Designing an antibody Fv against an SCP2 domain-containing protein

The target, an SCP2 domain-containing protein from Alcaligenaceae (possibly a single domain of it): MIDMLWRETLMLKVNTDERLVWRGRHLSTSFLLQVDQAEYVIQISAGRIATVKKGPFPIADWVFALRASEAAWLEFLKPLPKPGFHDVMAMLKLKQLKMEGDLYPLMSHLLYFKDVLASVRRCEVAV

The starting antibody Fv: VH: EVQLVESGGGLVKPGGSLRLSCAASGFTISDYDTHWVRQTPEKRLEWVATIIDEGGYTYFPDSVKGRFTISRDNAKNSLYLQMNSLRAEDTAVYYCARDNYDYDYKRPYGMDVWGQGTTVTVSS VL: DIVMTQTPLSLSVTPGQPASISCKSSQRLDYDIGPIDLNWYLQKPGQSPQLLIYYASKRYSGVPDRFSGSGSGTDFTLKISRVEAEDVGVYYCMQSDDIPLTFGGGTKVEIK

Backbone model:
Amino acid sequence: MIDMLWRETLMLKVNTDERLVWRGRHLSTSFLLQVDQAEYVIQISAGRIATVKKGPFPIADWVFALRASEAAWLEFLKPLPKPGFHDVMAMLKLKQLKMEGDLYPLMSHLLYFKDVLASVRRCEVAV
Amino acid sequence: EVQLVESGGGLVKPGGSLRLSCAASGFTISDYDTHWVRQTPEKRLEWVATIIDEGGYTYFPDSVKGRFTISRDNAKNSLYLQMNSLRAEDTAVYYCARDNYDYDYKRPYGMDVWGQGTTVTVSS
Amino acid sequence: DIVMTQTPLSLSVTPGQPASISCKSSQRLDYDIGPIDLNWYLQKPGQSPQLLIYYASKRYSGVPDRFSGSGSGTDFTLKISRVEAEDVGVYYCMQSDDIPLTFGGGTKVEIK
Repeated sequence: MIDMLWRETLMLKVNTDERLVWRGRHLSTSFLLQVDQAEYVIQISAGRIATVKKGPFPIADWVFALRASEAAWLEFLKPLPKPGFHDVMAMLKLKQLKMEGDLYPLMSHLLYFKDVLASVRRCEVAV
Repeated sequence: EVQLVESGGGLVKPGGSLRLSCAASGFTISDYDTHWVRQTPEKRLEWVATIIDEGGYTYFPDSVKGRFTISRDNAKNSLYLQMNSLRAEDTAVYYCARDNYDYDYKRPYGMDVWGQGTTVTVSS
Repeated sequence: DIVMTQTPLSLSVTPGQPASISCKSSQRLDYDIGPIDLNWYLQKPGQSPQLLIYYASKRYSGVPDRFSGSGSGTDFTLKISRVEAEDVGVYYCMQSDDIPLTFGGGTKVEIK
């Protein structure tokens, strides 16, 4: 269930991964992750997931947004996604994902965010 | 004057323990990320531990994880390295270092203050 | 772990001549926009390391302008335009992009 992955599993996977938290150790920001009509605001404090809140949100209070369909996110979350779905920049290029807002935190920590979003994948055969 | 001074080095047998101290002066130690870095007899520099100014989170390489603990005492303006289950390969000169802060990028950028080092020898 | 490989292992340089030190990382250090977590340190005989260059190319405060850093991706270079007697020591590159933090093996610079 994708809702459980974003609401609960993400925090556990990220906050127990020392290399990932190190990469984000001086990043504090917030972003919206949208899956079809479902909205999640993710707060990051010093590289750790501090909160994940589920919408709806009458007032936009996030720095940037990542918006895609459930189908796009499900493909992204496969252990071996097809080409164009393995990271958010590829999905953006294929117009399967939209990015909005102040993208500087995302772009200045792009490898961190790629790994954060991929952290809830079940298994990777090629490391 | 900004300064770090290490102490507590010495000779210890394998399996033993030792606690290193690092006294800071001229700056507040809790305002900076701080590190322990050791220099082996072969002159290789090896990172040993970090404590982050914000939140006090700590990080270690696998070679010392579970054996070493880093801490600070803000009232004494001091950094500590507790070393347990010492091995011959832990023999080195141990430096403490301050990671200076870049206010424009809002992140640390490099170890600009180092102590003079304290020698730890682990030998039977 | 990111392995940092320095070449050469040693240099013997006539005073006033240039020197160049290479540092190669086993992974790219510049995936993100913004500063690269690649530093250069000098350890003079009998002293602690001192910071020379940060962000791959920025001189630390008080470092003479004969020192310059450059590079991107996996390839980084420290240059000394005119070596002086006070530049003798061992030079180390270091990355802090990923843990463990790792140093190069060092390059010893001597005056001949």

The site is mostly helical. One part includes target E18, R19, W22, R23, R25 and H26, with R48 on a nearby strand, and the other runs from target Y104 to L111. At the start, heavy CDR-H2 and light CDR-L3 surround target W22, while light CDR-L1 lies along the second part.

Binder residues are marked heavy or light, and numbering is sequential along each chain. All structures and binding outcomes here are computed, not measured. Each candidate is built on and compared with the current lead, initially the starting design.

1. What does changing heavy P to S at position 108 do? Result: Predicted binding is improved, and this candidate becomes the current lead. The CDR-H3 proline rests against target H26. Serine keeps that contact and adds a backbone hydrogen bond to it, plausibly because removing the proline ring frees the main chain.

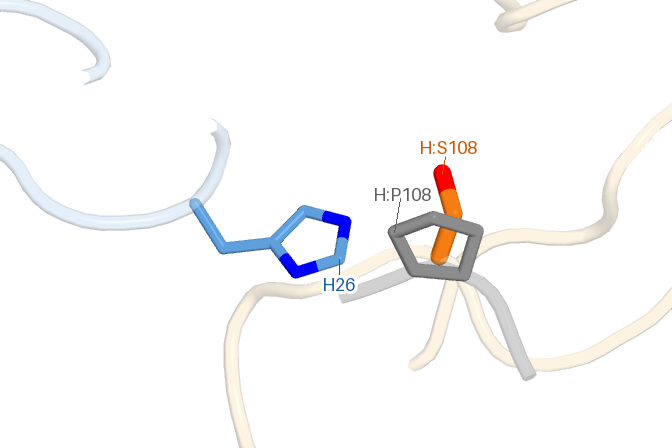
Heavy P to S at position 108 beside target H26, with the old side chain gray, the new one orange and the target blue. Each close-up shows one of several predicted models, with close polar atoms joined by dashes; the text counts only contacts that most of the models share.

2. What follows from heavy T to V at position 50, light Y to V at position 31 and light L to F at position 101? Result: Computed binding goes down, so the changes are dropped. Heavy position 50 loses its hold on target W22, and light S96 loses its backbone hydrogen bond there. Light V31 still meets target L111, and light F101 meets W22. A disturbed fit around the tryptophan may be responsible, but no change is isolated.

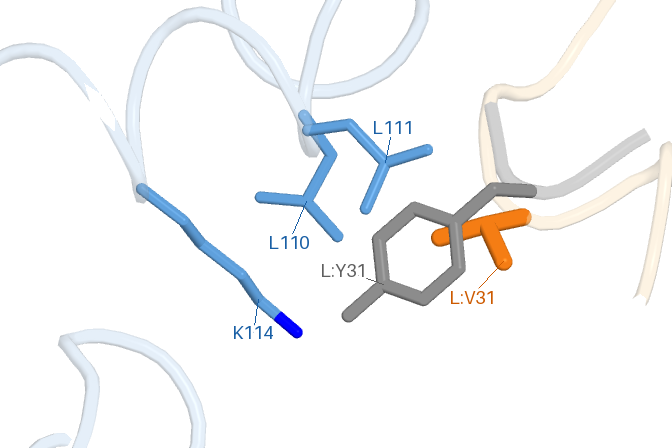
Light Y to V at position 31, with target L110, L111 and K114.

3. How does heavy D to P at position 53 fare alongside light D to E at position 37? Result: Predicted binding is essentially unchanged, and the current lead stays. Heavy position 53 has no stable target contact in either form. In CDR-L1, either acid forms a salt bridge with target R25, so the extra length seems tolerated.

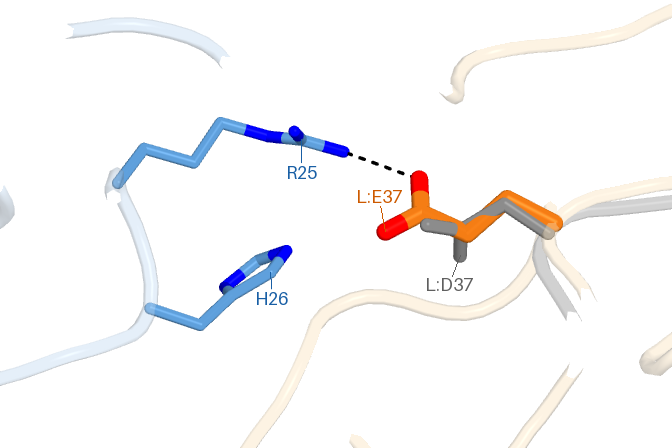
Light D to E at position 37, with target R25 and H26.

4. What is the effect of heavy Y to V at position 59? Result: Computed binding holds about level, and the change is not kept. The CDR-H2 tyrosine touches target E18 and W22. Valine retains only W22, while heavy Y57 picks up target V21. An aromatic ring appears unnecessary here.

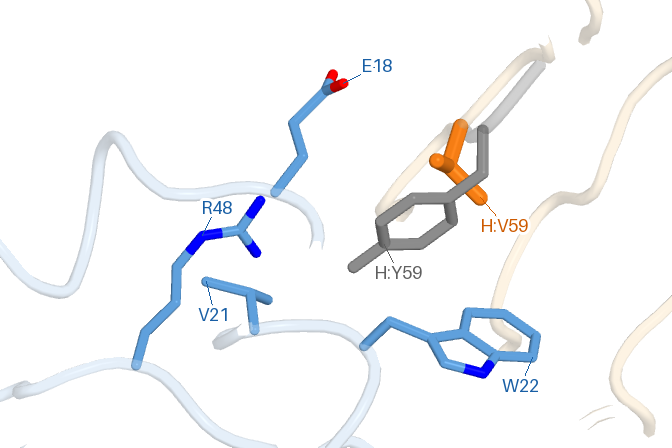
Heavy Y to V at position 59, with target E18, V21, W22 and R48.

5. What happens with light P to W at position 100? Result: Predicted affinity is about the same, so proline stays. Tryptophan gives this previously disengaged CDR-L3 position contacts with target E18, R19 and W22. However, light D37 loses its salt bridge to target R25, and light S96 its hydrogen bond to W22. The gains and losses may cancel.

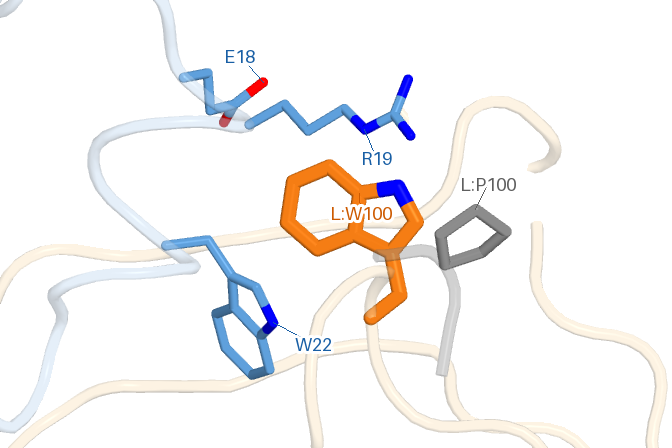
Light P to W at position 100, with target E18, R19 and W22.

6. How does light I to R at position 99 compare? Result: It underperforms in silico and is set aside. The CDR-L3 isoleucine lies against target E18, R19 and W22. Arginine keeps the W22 contact and makes a backbone hydrogen bond to R19, but brings its positive charge close to that target arginine. Repulsion and reduced nonpolar packing probably outweigh the bond.

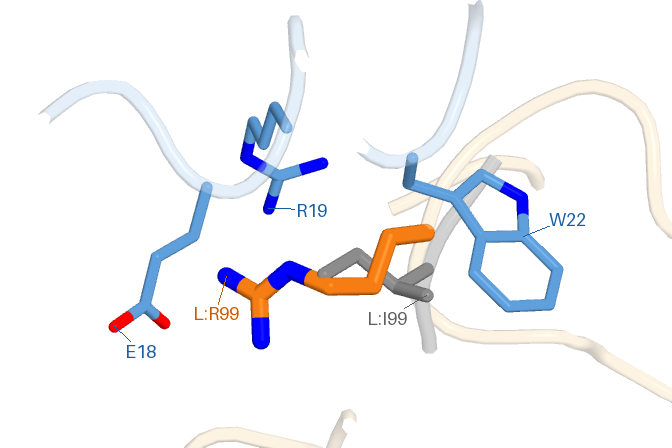
Light I to R at position 99, with target E18, R19 and W22.

7. What comes of heavy R to S at position 107, heavy S to Q at position 108 and light I to L at position 33? Result: Predicted binding is reduced, and none is kept. Heavy S107 removes a like-charge approach to target R25, but heavy Q108 lacks the backbone hydrogen bond to target H26. Light L33 engages target M107 as isoleucine does. The missing bond is a plausible cause, consistent with candidate 1, though not isolated here.

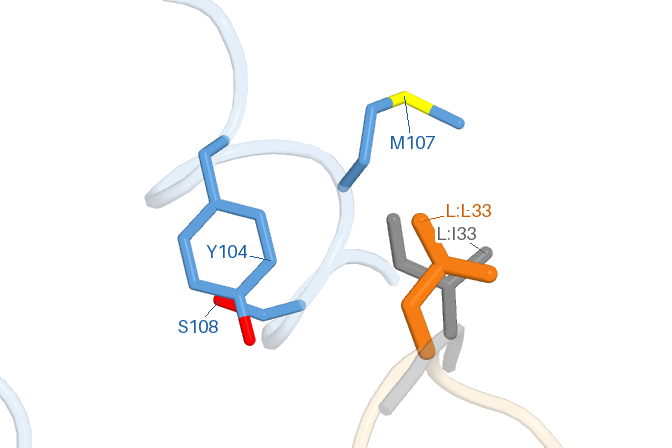
Light I to L at position 33, with target Y104, M107 and S108.

8. What about heavy I to V at position 52 with light D to K at position 32? Result: Predicted affinity is far lower, and the current lead stands. Light D32 sits against target S108 and H109 and hydrogen-bonds to the backbone of L110 and L111. Lysine cannot accept such bonds with its side chain and only grazes target M107 and S108. Heavy position 52 gives up just a faint contact with target W22, so the light change is the likelier cause.

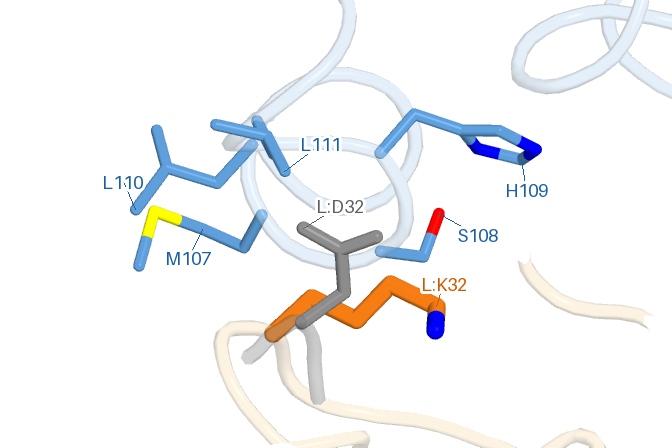
Light D to K at position 32, with target M107 through L111.

9. How does the design respond to heavy D to E at position 33, heavy G to Q at position 55 and light I to F at position 33? Result: It outperforms the current lead in silico, and all three changes carry forward. In CDR-H1, heavy D33 only brushes target H26, whereas the longer glutamate hydrogen-bonds to it and forms a salt bridge with target R25. Light D37 meanwhile loses its own bridge to R25. Light F33 keeps the main-chain bond to target M107 and adds contact with Y104, while heavy Q55 makes no lasting contact. Glutamate's reach and phenylalanine's larger surface could both contribute.

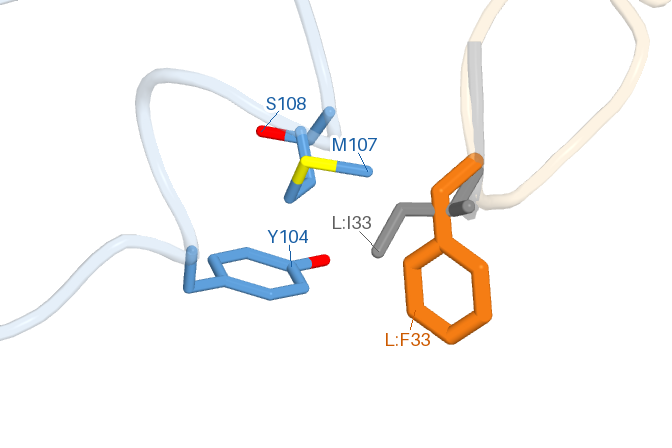
Light I to F at position 33, with target Y104, M107 and S108.

10. What do heavy Y to F at position 105 and light D to S at position 32 do together? Result: Computed binding goes down, and both are discarded. Heavy position 105 loses a marginal contact with target Y104. Light S32 merely skims target R23 and S108, without bonding to the backbone of L110 and L111. Serine may be too short to reach.

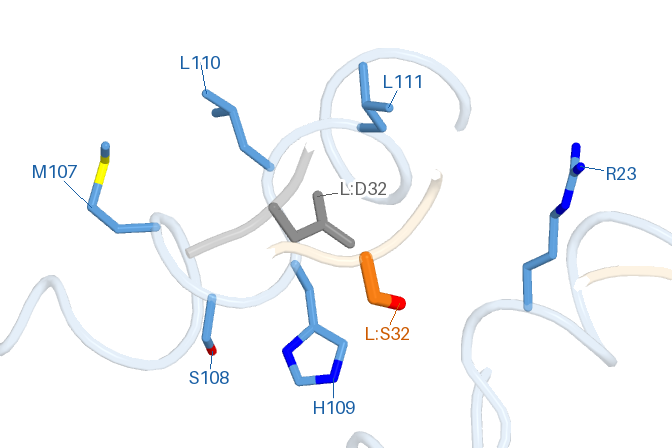
Light D to S at position 32, with target R23 and M107 through L111.

11. What is the outcome of light D to N at position 32 with light D to G at position 97? Result: Predicted affinity is higher, making this the current lead. Asparagine preserves aspartate's contacts, including the bonds to the backbone of target L110 and L111. Light position 97 remains at the fringe of target W22 and R23, while neighboring light D98 gains contact with target R19. Glycine may let CDR-L3 settle, or a neutral amide may be easier to bury, but the contacts do not decide between these explanations.

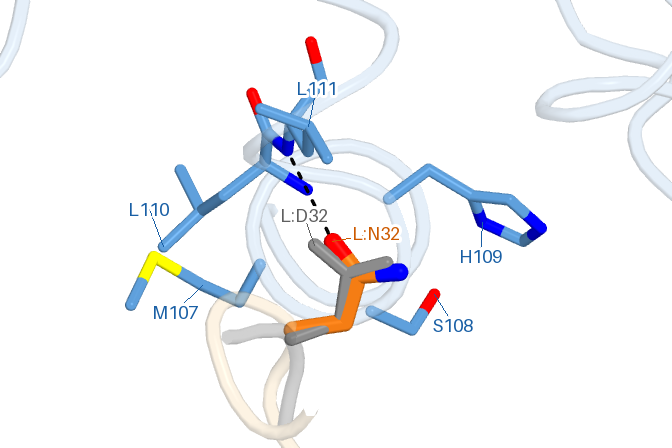
Light D to N at position 32, with target M107 through L111.

12. How do heavy Y to H at position 57 and heavy R to H at position 107 perform? Result: The candidate roughly ties in silico and is not adopted. Heavy H57 leans on target R48 as tyrosine does. Heavy H107 adds a hydrogen bond to target H26, perhaps offset by packing lost elsewhere against target R19 and R25.

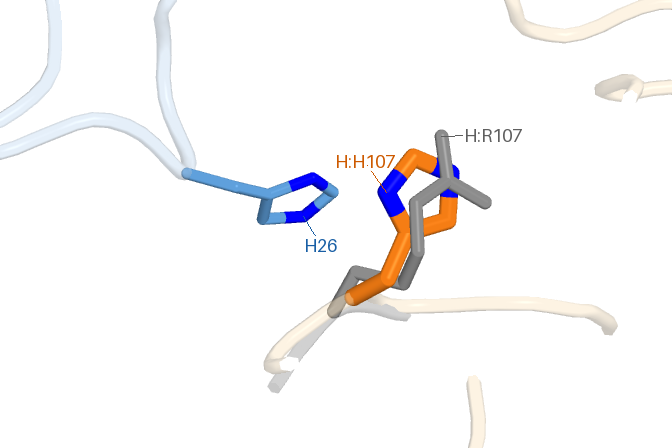
Heavy R to H at position 107, with target H26.

13. What does light Y to I at position 31 do? Result: Predicted binding is effectively unchanged, so tyrosine remains. Both side chains rest on target L111, suggesting that an aliphatic surface serves this leucine about as well as a ring.

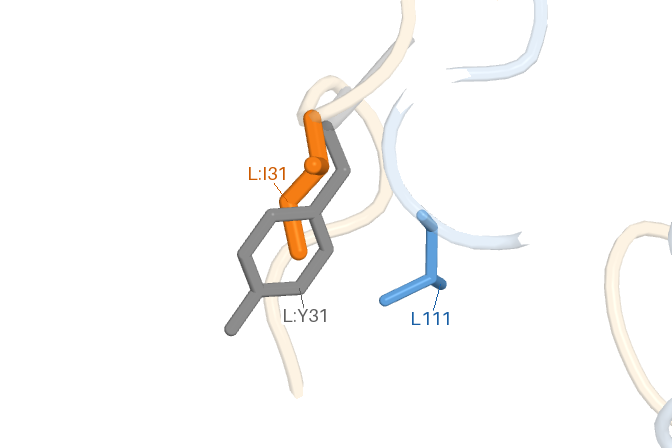
Light Y to I at position 31, with target L111.

14. What follows from light G to M at position 97? Result: Computed binding stays about where it is, and glycine is retained. Methionine trades glancing contacts with target W22 and R23 for packing against L111. The contacts do not explain why this brings no gain.

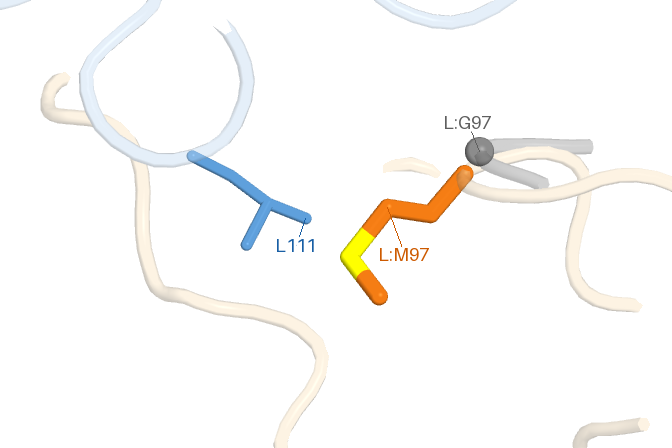
Light G to M at position 97, with target L111.

15. What about heavy Y to E at position 57 with light D to E at position 98? Result: Predicted affinity is similar, and the current lead stays. Heavy E57 replaces packing against target R48 with a salt bridge. Light E98 keeps the bridge to target R23, but its packing shifts there from R19. The new charge pair may only repay the cost of shedding water.

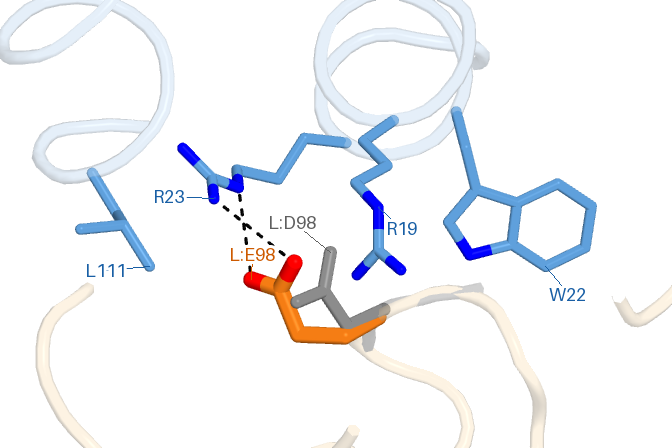
Light D to E at position 98, with target R19, W22, R23 and L111.

16. What happens with heavy Y to D at position 59, light Y to I at position 31 and light N to Q at position 32? Result: Computed binding goes down sharply, and the changes are dropped. Heavy D59 no longer contacts target W22, which also loses heavy T50 and the hydrogen bond from light S96. Light I31, harmless alone in candidate 13, still meets target L111. Light Q32 keeps the bonds to the backbone of target L110 and L111 and extends them to S108. Uncovering W22 is a likely cause, although strain from the longer glutamine cannot be excluded.

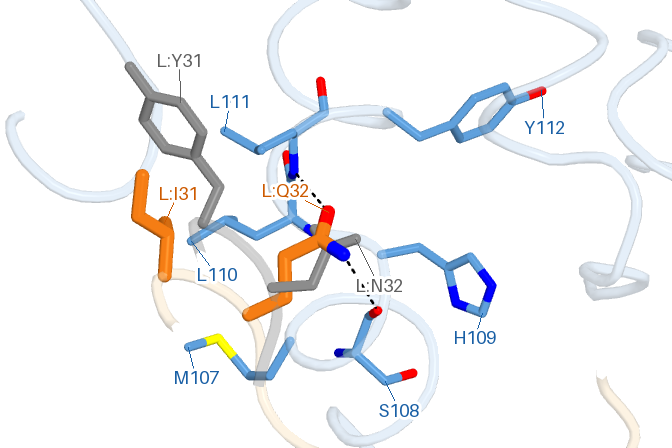
Light N to Q at position 32 and Y to I at position 31, with target M107 through Y112.

The best design overall is candidate 11, with far higher predicted affinity than the start and a confidently modelled interface. It carries heavy E33, Q55 and S108 together with light N32, F33 and G97.

Its sequence: VH: EVQLVESGGGLVKPGGSLRLSCAASGFTISDYETHWVRQTPEKRLEWVATIIDEQGYTYFPDSVKGRFTISRDNAKNSLYLQMNSLRAEDTAVYYCARDNYDYDYKRSYGMDVWGQGTTVTVSS VL: DIVMTQTPLSLSVTPGQPASISCKSSQRLDYNFGPIDLNWYLQKPGQSPQLLIYYASKRYSGVPDRFSGSGSGTDFTLKISRVEAEDVGVYYCMQSGDIPLTFGGGTKVEIK

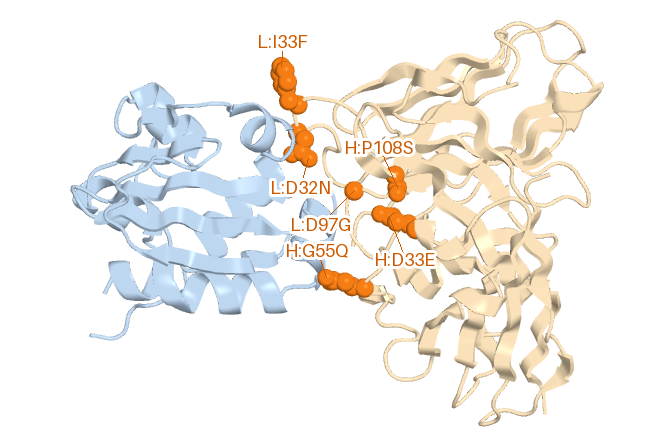
The final complex, with the target pale blue, the binder pale orange and side chains that differ from the start as orange spheres.

The predictions favor a binder that keeps target W22 enclosed, here by heavy T50 and Y59 and light I99 and L101, with a backbone bond from light S96. At light position 32 they favor asparagine or aspartate, which can hydrogen-bond to the backbone of target L110 and L111. On either side, hydrophobic residues at light positions 31 and 33 suit target L111 and M107.

For the polar contacts, the favored design pairs heavy E33 with target R25 and H26, light D98 with target R23, and heavy K65 with target E18. Heavy S108 bonds through its backbone to target H26 and is the only change shown to improve predicted binding by itself.

The predictions argue against arginine at light position 99, beside target R19. Less directly, since these come with other changes, they argue against lysine or serine at light position 32 and aspartate at heavy position 59. Extra bulk at light position 97 or 100 adds contact without raising computed binding.